The binder covered a surface of the ComE-like DNA-binding protein of Halomonas, a DNA uptake protein, where short stretches of helix meet connecting loops. Arginines and a glutamate there bordered a less polar run of proline, tryptophan and alanine. The binder was a nanobody of 118 residues, numbered here sequentially rather than by an antibody convention. All structures and binding outcomes were computed, and none was tested by experiment.

Target sequence: MASQARDCIDLNSASVERLDELPHVGPARAEDIVRGRPWASPDELTRIGGIGSGRFEDIQESGLLCR

Starting design: QVQLQESGGGLVQPGGSLRLSCIASGRTSSIDVVGWFRQVPGKERTFVSGIKWDDGSTYYVNSVKGRFTISRDRAKNTVYLQMNSLKPEDTAVYYCAARDGDKLDGYWGQGTQVTVSS

Predicted structure:
């Protein structure tokens, strides 16, 4: 197994700047993510205003989130 | 509001063990996720482990899987982090965090220092 995973974006650890790289996540939504830590799973992003199931699917398909 | 108090930190040699505790008080009825984070001076606070309050589901960052175990005692409003096989790179201030699931708002403790050094 690899000693270092790919540099994925962790909702619980990533900087606001890294979070801003996610599709549909700008500075305001990135701050909402930080404020709502700890997160239990990525699909809870649909609780952030403006991120519905469609936008969440875009975020998942980007491959940027940690699993 | 919610107040969190960590305890159990200290100095330990590599390979040693520590158990951290986090006691929640105040308006705790909406707490749905509790977790541990750690911070090294000059770096951002990073996730270590989390637990869902209701069903006990647990989550770990890869670097601590198999060494750290998170658990909770719902009757005592307490979350524990059992840290085994400690390494110097585990040295950090450890913070307990709890999310109010209704507000999507996190609360944080003051932190407890863990130092792993020979």
């Amino acid at each position: 197994m690899a000693s270092q995973a790919r540099d994925c974006i962790d909702l619980n650890s990533a900087s606001v700047e890294r979070l801003d790289e996610l599709p549909h996540v700008g500075p305001a939504r990135a701050e909402d993510i930080v404020r709502g830590r700890p997160w239990a799973s990525p699909d809870e992003l649909t609780r952030i205003g403006g991120i519905g199931s469609g936008r969440f699917e875009d975020i998942q398909e980007s491959g940027l989130l940690c699993r | 509001q919610v107040q969190l108090q960590e305890s159990g930190g200290g100095l330990v040699q590599p390979g040693g063990s520590l158990r951290l505790s986090c006691i929640a008080s105040g308006r705790t009825s909406s707490i749905d996720v509790v977790g541990w984070f750690r911070q090294v001076p000059g770096k951002e606070r990073t996730f270590v482990s989390g637990i869902k309050w209701d069903d006990g589901s647990t989550y770990y960052v890869n670097s601590v899987k198999g060494r750290f175990t998170i658990s909770r005692d719902r009757a005592k409003n307490t979350v524990y982090l059992q840290m085994n096989s400690l390494k110097p790179e585990d040295t950090a201030v450890y913070y307990c965090a709890a999310r109010d699931g209704d507000k999507l708002d996190g609360y944080w403790g003051q932190g407890t220092q863990v130092t792993v050094s020979s």

In the starting model, the binder's framework residues F37, T46 and F47 lay against the target loop bearing N12 and S13. CDR1 met target P38, CDR2 met target A40, and CDR3 reached from target R35 to target R47. This design was the initial running best.

The first mutant combined G35F in CDR1, where glycine grazed target P38, with L104I in CDR3, where leucine rested against target W39 and R47. With these substitutions, the predicted interaction was severely undermined. No reliable binding pose emerged, so the effects of added bulk and altered branching could not be separated.

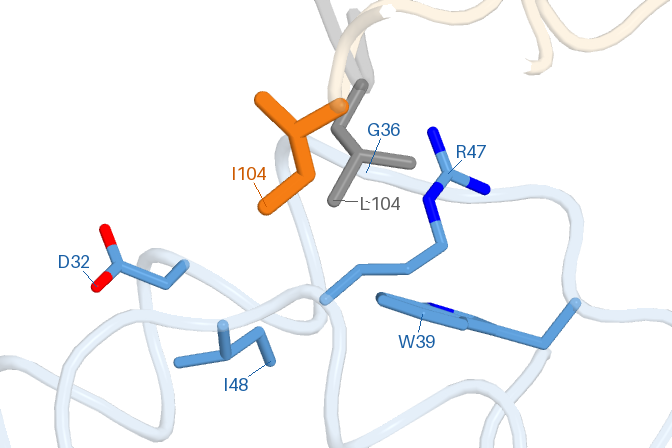
L104I is shown with target D32, G36, W39, R47 and I48, with the old side chain in gray, the new in orange and the target's residues in blue. Only one of the repeated predictions is pictured each time, with dashes for its possible hydrogen bonds; the description keeps to bonds found in a majority of the models.

D105T replaced a CDR3 aspartate that lay against target R35. Introducing it was predicted to raise binding, and this mutant became the running best. The threonine only brushed target R35 and G36, so the contacts did not explain the gain, although an acid beside this arginine appeared dispensable.

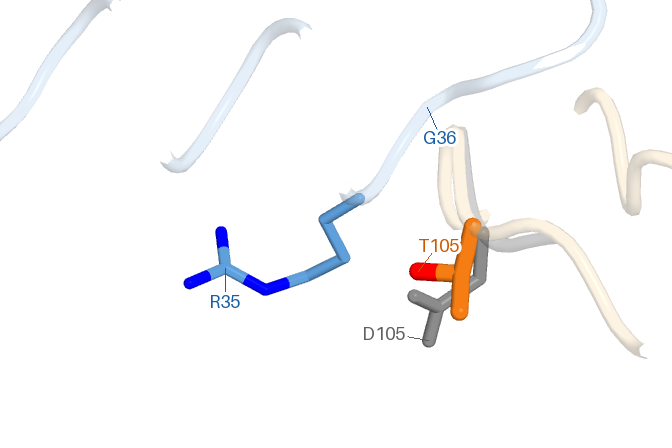
D105T is shown beside target R35 and G36.

The next mutant paired T105D, at that lightly touching threonine, with G106Q, at a CDR3 glycine whose backbone hydrogen-bonded to that of target R35. With both in place, the binder was expected to bind much worse. D105 held no stable contact, while Q106 leaned on target R35 and bonded to the backbone of target V34, R35 and R37. Restoring aspartate probably cost something, and the additional hydrogen bonds did not rescue the pair.

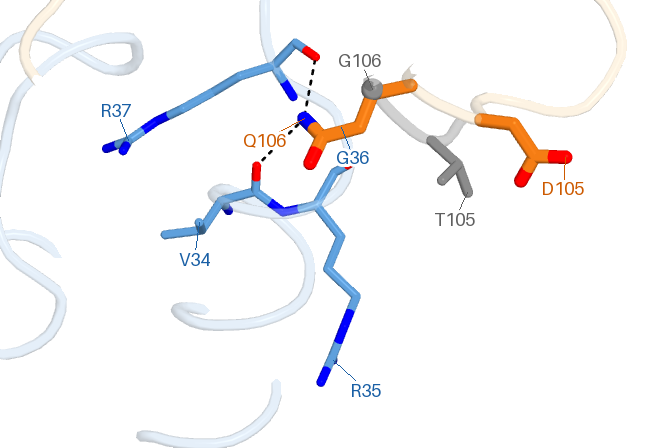
G106Q and T105D are shown with target V34, R35, G36 and R37.

G106R placed a long, positive side chain at the same backbone link to target R35. It yielded a binder predicted to grip far less firmly than the running best. The complex could not be modelled with confidence, perhaps because so close a backbone approach left little room for arginine.

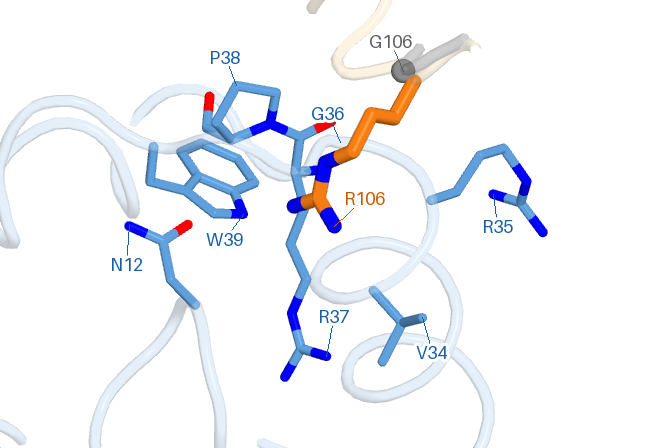
G106R is laid onto the earlier design's pose, near target N12 and V34 through W39.

L104R exchanged the leucine lying against target W39 and R47 for arginine. Here, predicted binding became much worse, and no dependable pose was found. The substitution plausibly gave up hydrophobic packing on the tryptophan while setting a positive charge beside target R47.

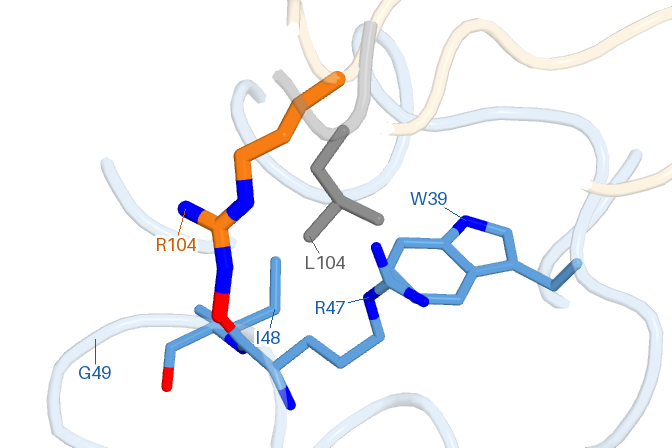
L104R is shown with target W39, R47, I48 and G49.

A98V enlarged a CDR3 alanine that skimmed target P38, and the accompanying G106S altered the glycine bonded to target R35. The pair was computed to be strongly affinity-reducing. V98 grazed target R37 and P38, while S106 kept the backbone link and added hydrogen bonds to the backbone of target R35 and R37. However, binder R99 lost its packing against target P38, suggesting that one or both substitutions had shifted the loop.

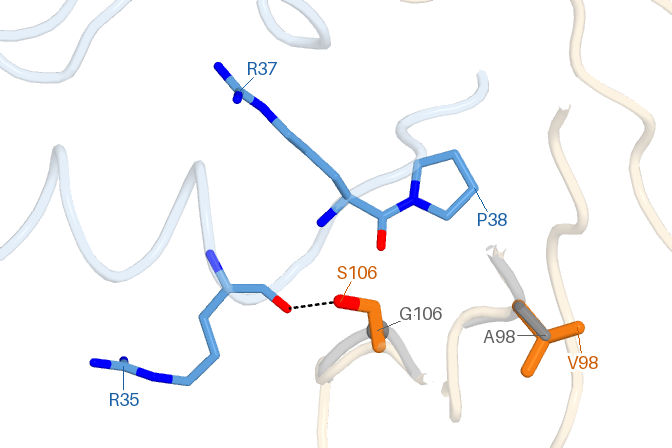
G106S and A98V are shown with target R35, R37 and P38.

G35F was then made alone, at the binder glycine on the edge of target P38. Owing to this substitution, the modelled interaction was greatly weakened, with no trustworthy pose. Phenylalanine was thus disruptive even without L104I, probably because its ring occupied space needed by the target's proline loop.

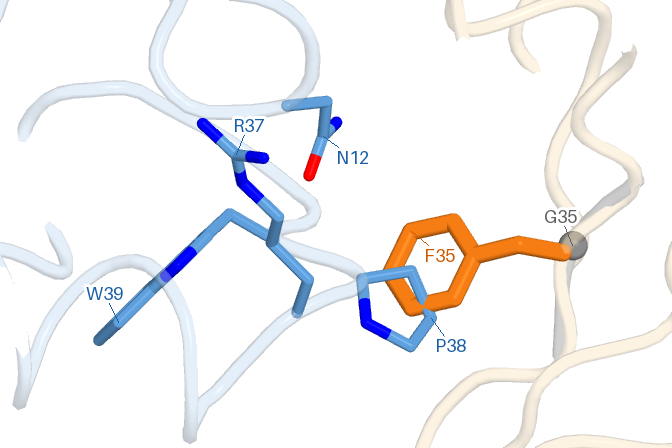
G35F is laid onto the earlier design's pose, beside target N12, R37, P38 and W39.

Y59R, at a CDR2 tyrosine resting on target A40, was combined with G106L, at the backbone link to target R35. Introducing the two was predicted to lower binding sharply. The binder could not be placed reliably, and either the loss of the aromatic ring or crowding by the leucine might have been responsible.

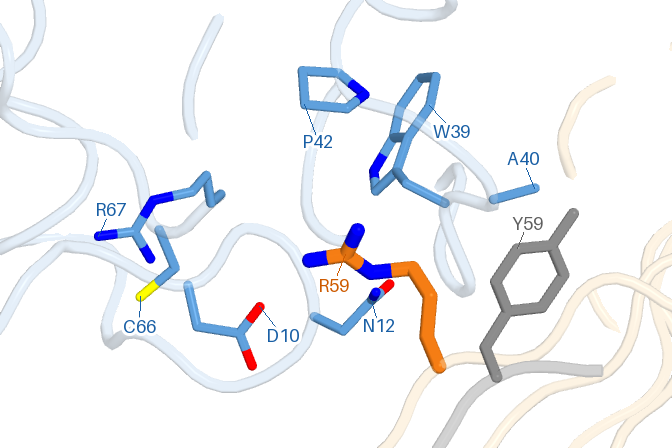
Y59R is shown with target residues including D10, N12, W39 and A40.

G106N gave the glycine bonded to target R35 a short amide side chain. The resulting binder was expected to bind worse. N106 preserved the backbone link, packed against target R35 and hydrogen-bonded to the backbone of target V34, R35 and R37, but binder R99 traded its contact with target P38 for one with target G36. The new bonds may have only partly offset a displacement of the loop.

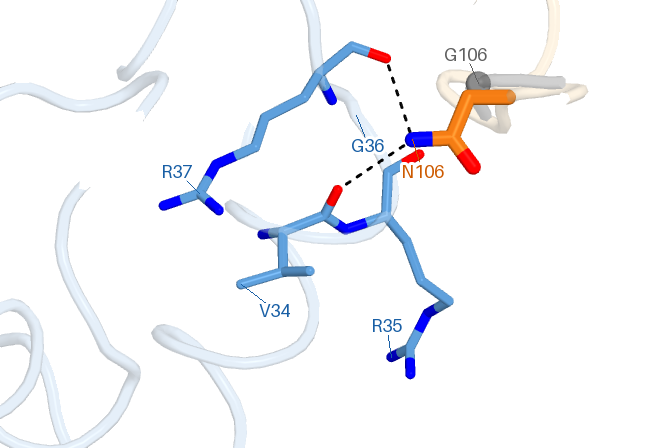
G106N is shown with target V34, R35, G36 and R37.

G35H and G106R together replaced the binder glycines that grazed target P38 and bonded to target R35, respectively. They yielded a binder with a far looser predicted grip than the running best, and no convincing pose. Since G106R had done as much alone, the histidine's own effect remained unknown.

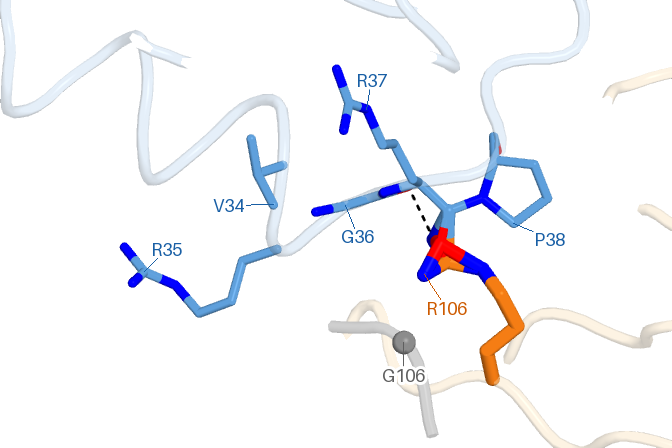
G106R is shown with target V34 through P38.

R99T shortened a CDR3 arginine that lay against target P38 and formed a salt bridge with target E44, though close to the like charge of target R47. For this mutant, computed binding became much worse, and the pose was uncertain. Threonine could supply neither the reach nor the charge, which apparently mattered more than any relief of repulsion.

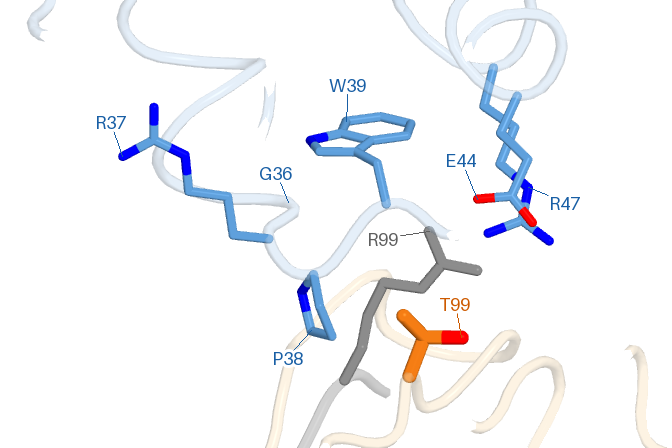
R99T is shown with target G36 through W39, E44 and R47.

A98F put an aromatic ring on the alanine that skimmed target P38. The substitution was approximately affinity-neutral in the prediction and was not carried forward. F98 made no persistent target contact, which may explain why its bulk was tolerated. Elsewhere, binder F37 gained packing against target R37 and binder R99 a hydrogen bond to the backbone of target P38, possibly offset by the approach of binder D32 to the similarly charged target E44.

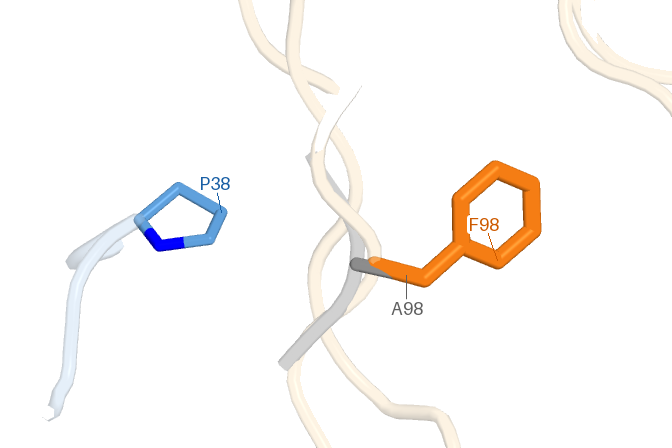
A98F is shown beside target P38.

G101W replaced a CDR3 glycine whose backbone hydrogen-bonded to target R47. Because of it, the predicted interaction was badly undermined. The tryptophan kept that bond and also lay against the arginine, so the contacts did not account for the loss. The loop may have depended on backbone angles that glycine adopts more easily.

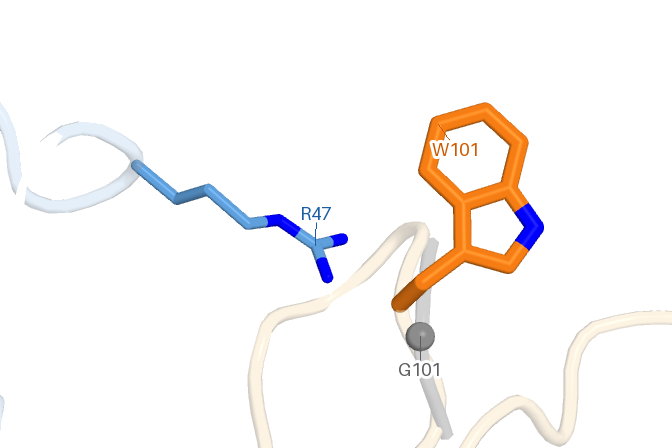
G101W is shown beside target R47.

G106E brought a negative charge to the backbone link with target R35. Its introduction was predicted to lower binding greatly, and no reliable pose remained. Since glutamate fared as poorly as arginine, limited space or backbone geometry seemed a likelier cause than the sign of the charge.

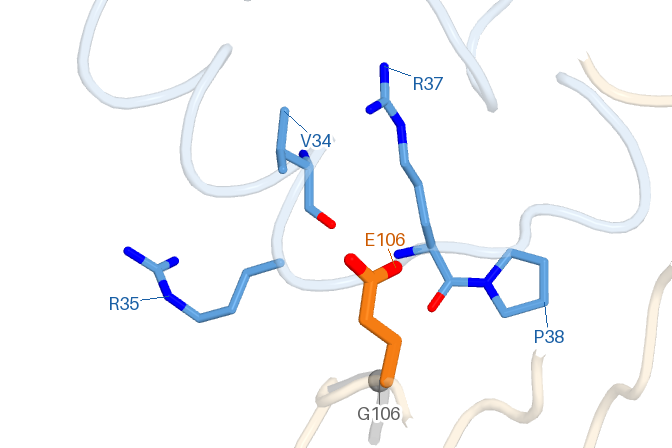
G106E is shown with target V34, R35, R37 and P38.

Y59F removed the hydroxyl from the tyrosine on target A40, while T105Q lengthened the residue brushing target R35 and G36. With both in place, the binder was expected to bind better, and it became the running best. F59 lay against target W39 as well as A40, and Q105 settled against target R35. A less polar ring may have suited the hydrophobic patch, and a longer neutral side chain the arginine's stem, but neither substitution was tested alone.

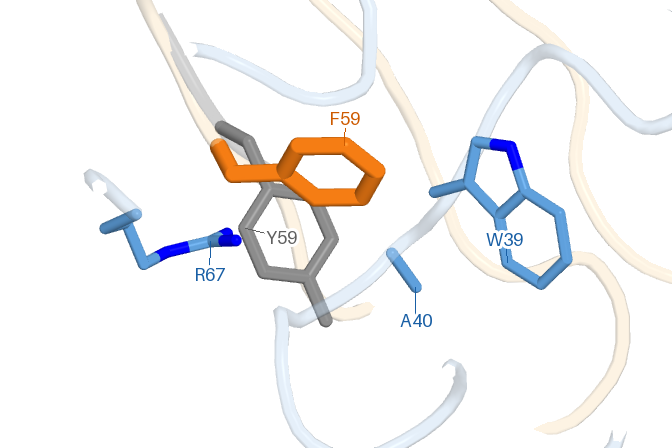
Y59F is shown with target W39, A40 and R67.

G106E was made again, now alongside F59 and Q105, where the glycine still bonded to target R35. In this setting, predicted binding became far worse, without a credible pose. The changed neighbor had apparently done nothing to relax the constraint on this position.

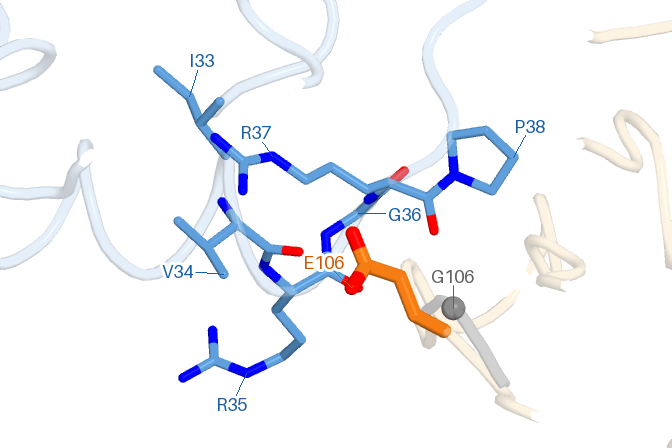
G106E is laid onto the earlier design's pose, near target I33 through P38.

G101N altered the glycine whose backbone bonded to target R47, and L104E put an acid in place of the leucine resting on target W39 and R47. Together they yielded a binder predicted to hold the target much less firmly than the running best. N101 hydrogen-bonded to target R47, and binder R99 gained packing against that arginine, but E104 lost the tryptophan and only grazed target D32, R35, G36 and R47. The loss of hydrophobic packing, of glycine's flexibility, or of both probably outweighed any attraction to the nearby arginines.

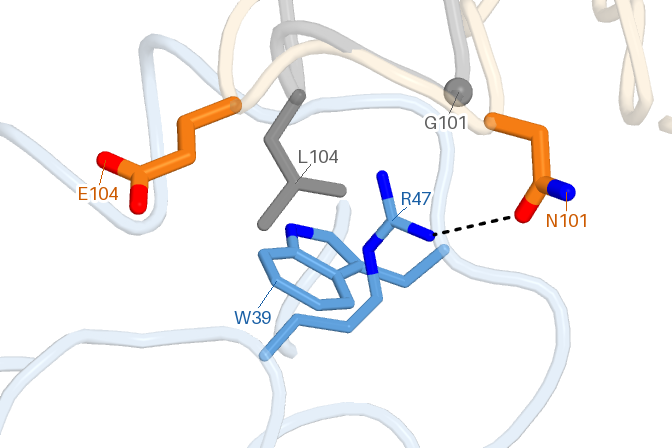
L104E and G101N are shown with target W39 and R47.

F59Y returned the hydroxyl to the ring on target W39 and A40, and R99K replaced the arginine engaging target P38 and E44. The combination was computed to reduce affinity greatly, and the complex could not be modelled reliably. Earlier designs had docked with Y59, so suspicion fell on lysine, which keeps the charge but lacks arginine's flat guanidinium group. Its effect was not isolated, however.

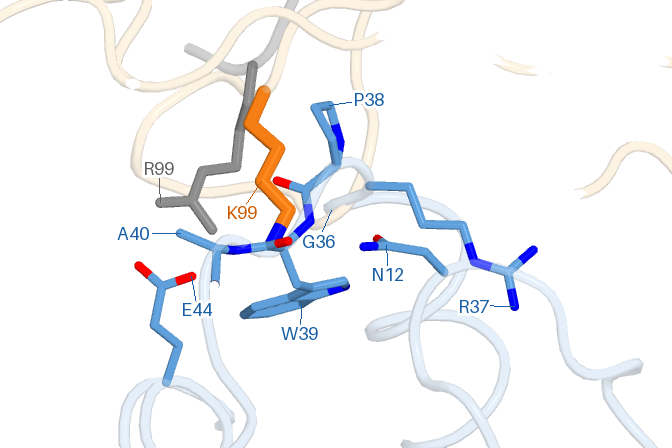
R99K is laid onto the earlier design's pose, near target N12, G36 through A40, and E44.

The best design overall was the mutant that had introduced Y59F and T105Q, and it differed from the starting design by Y59F and D105Q. It was predicted to bind far better than the start, and its interface, modelled with confidence, also included a salt bridge between binder D32 and target R47.

Final design: QVQLQESGGGLVQPGGSLRLSCIASGRTSSIDVVGWFRQVPGKERTFVSGIKWDDGSTFYVNSVKGRFTISRDRAKNTVYLQMNSLKPEDTAVYYCAARDGDKLQGYWGQGTQVTVSS

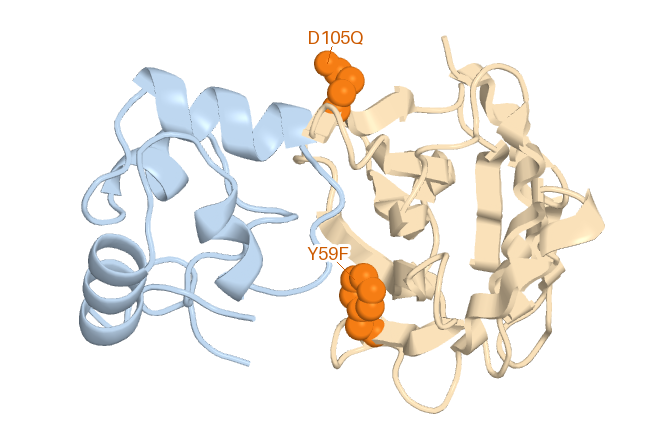
The whole final complex is shown with the target in pale blue, the binder in pale orange and the changed side chains, F59 and Q105, as orange spheres.

Against this target, the predictions favored a binder that covered the P38, W39 and A40 patch with largely nonpolar side chains and met the bordering arginines with backbone hydrogen bonds. Binder V33 and F37 on target P38, and T46 and F47 on the N12 and S13 loop, were part of that interface but were never varied. In CDR3, the predictions favored arginine at 99 to span target P38 and E44, leucine at 104 against target W39 and R47, and glycine at 101 and 106, where the backbone bonded to target R47 and R35. They also favored a neutral polar residue over aspartate at binder position 105 and an aromatic ring at 59, with glutamine and phenylalanine the best pairing tried. They disfavored bulk at binder position 35, a charge of either sign at 104, and replacement of R99, G101 or G106, even when a new side chain added contacts of its own.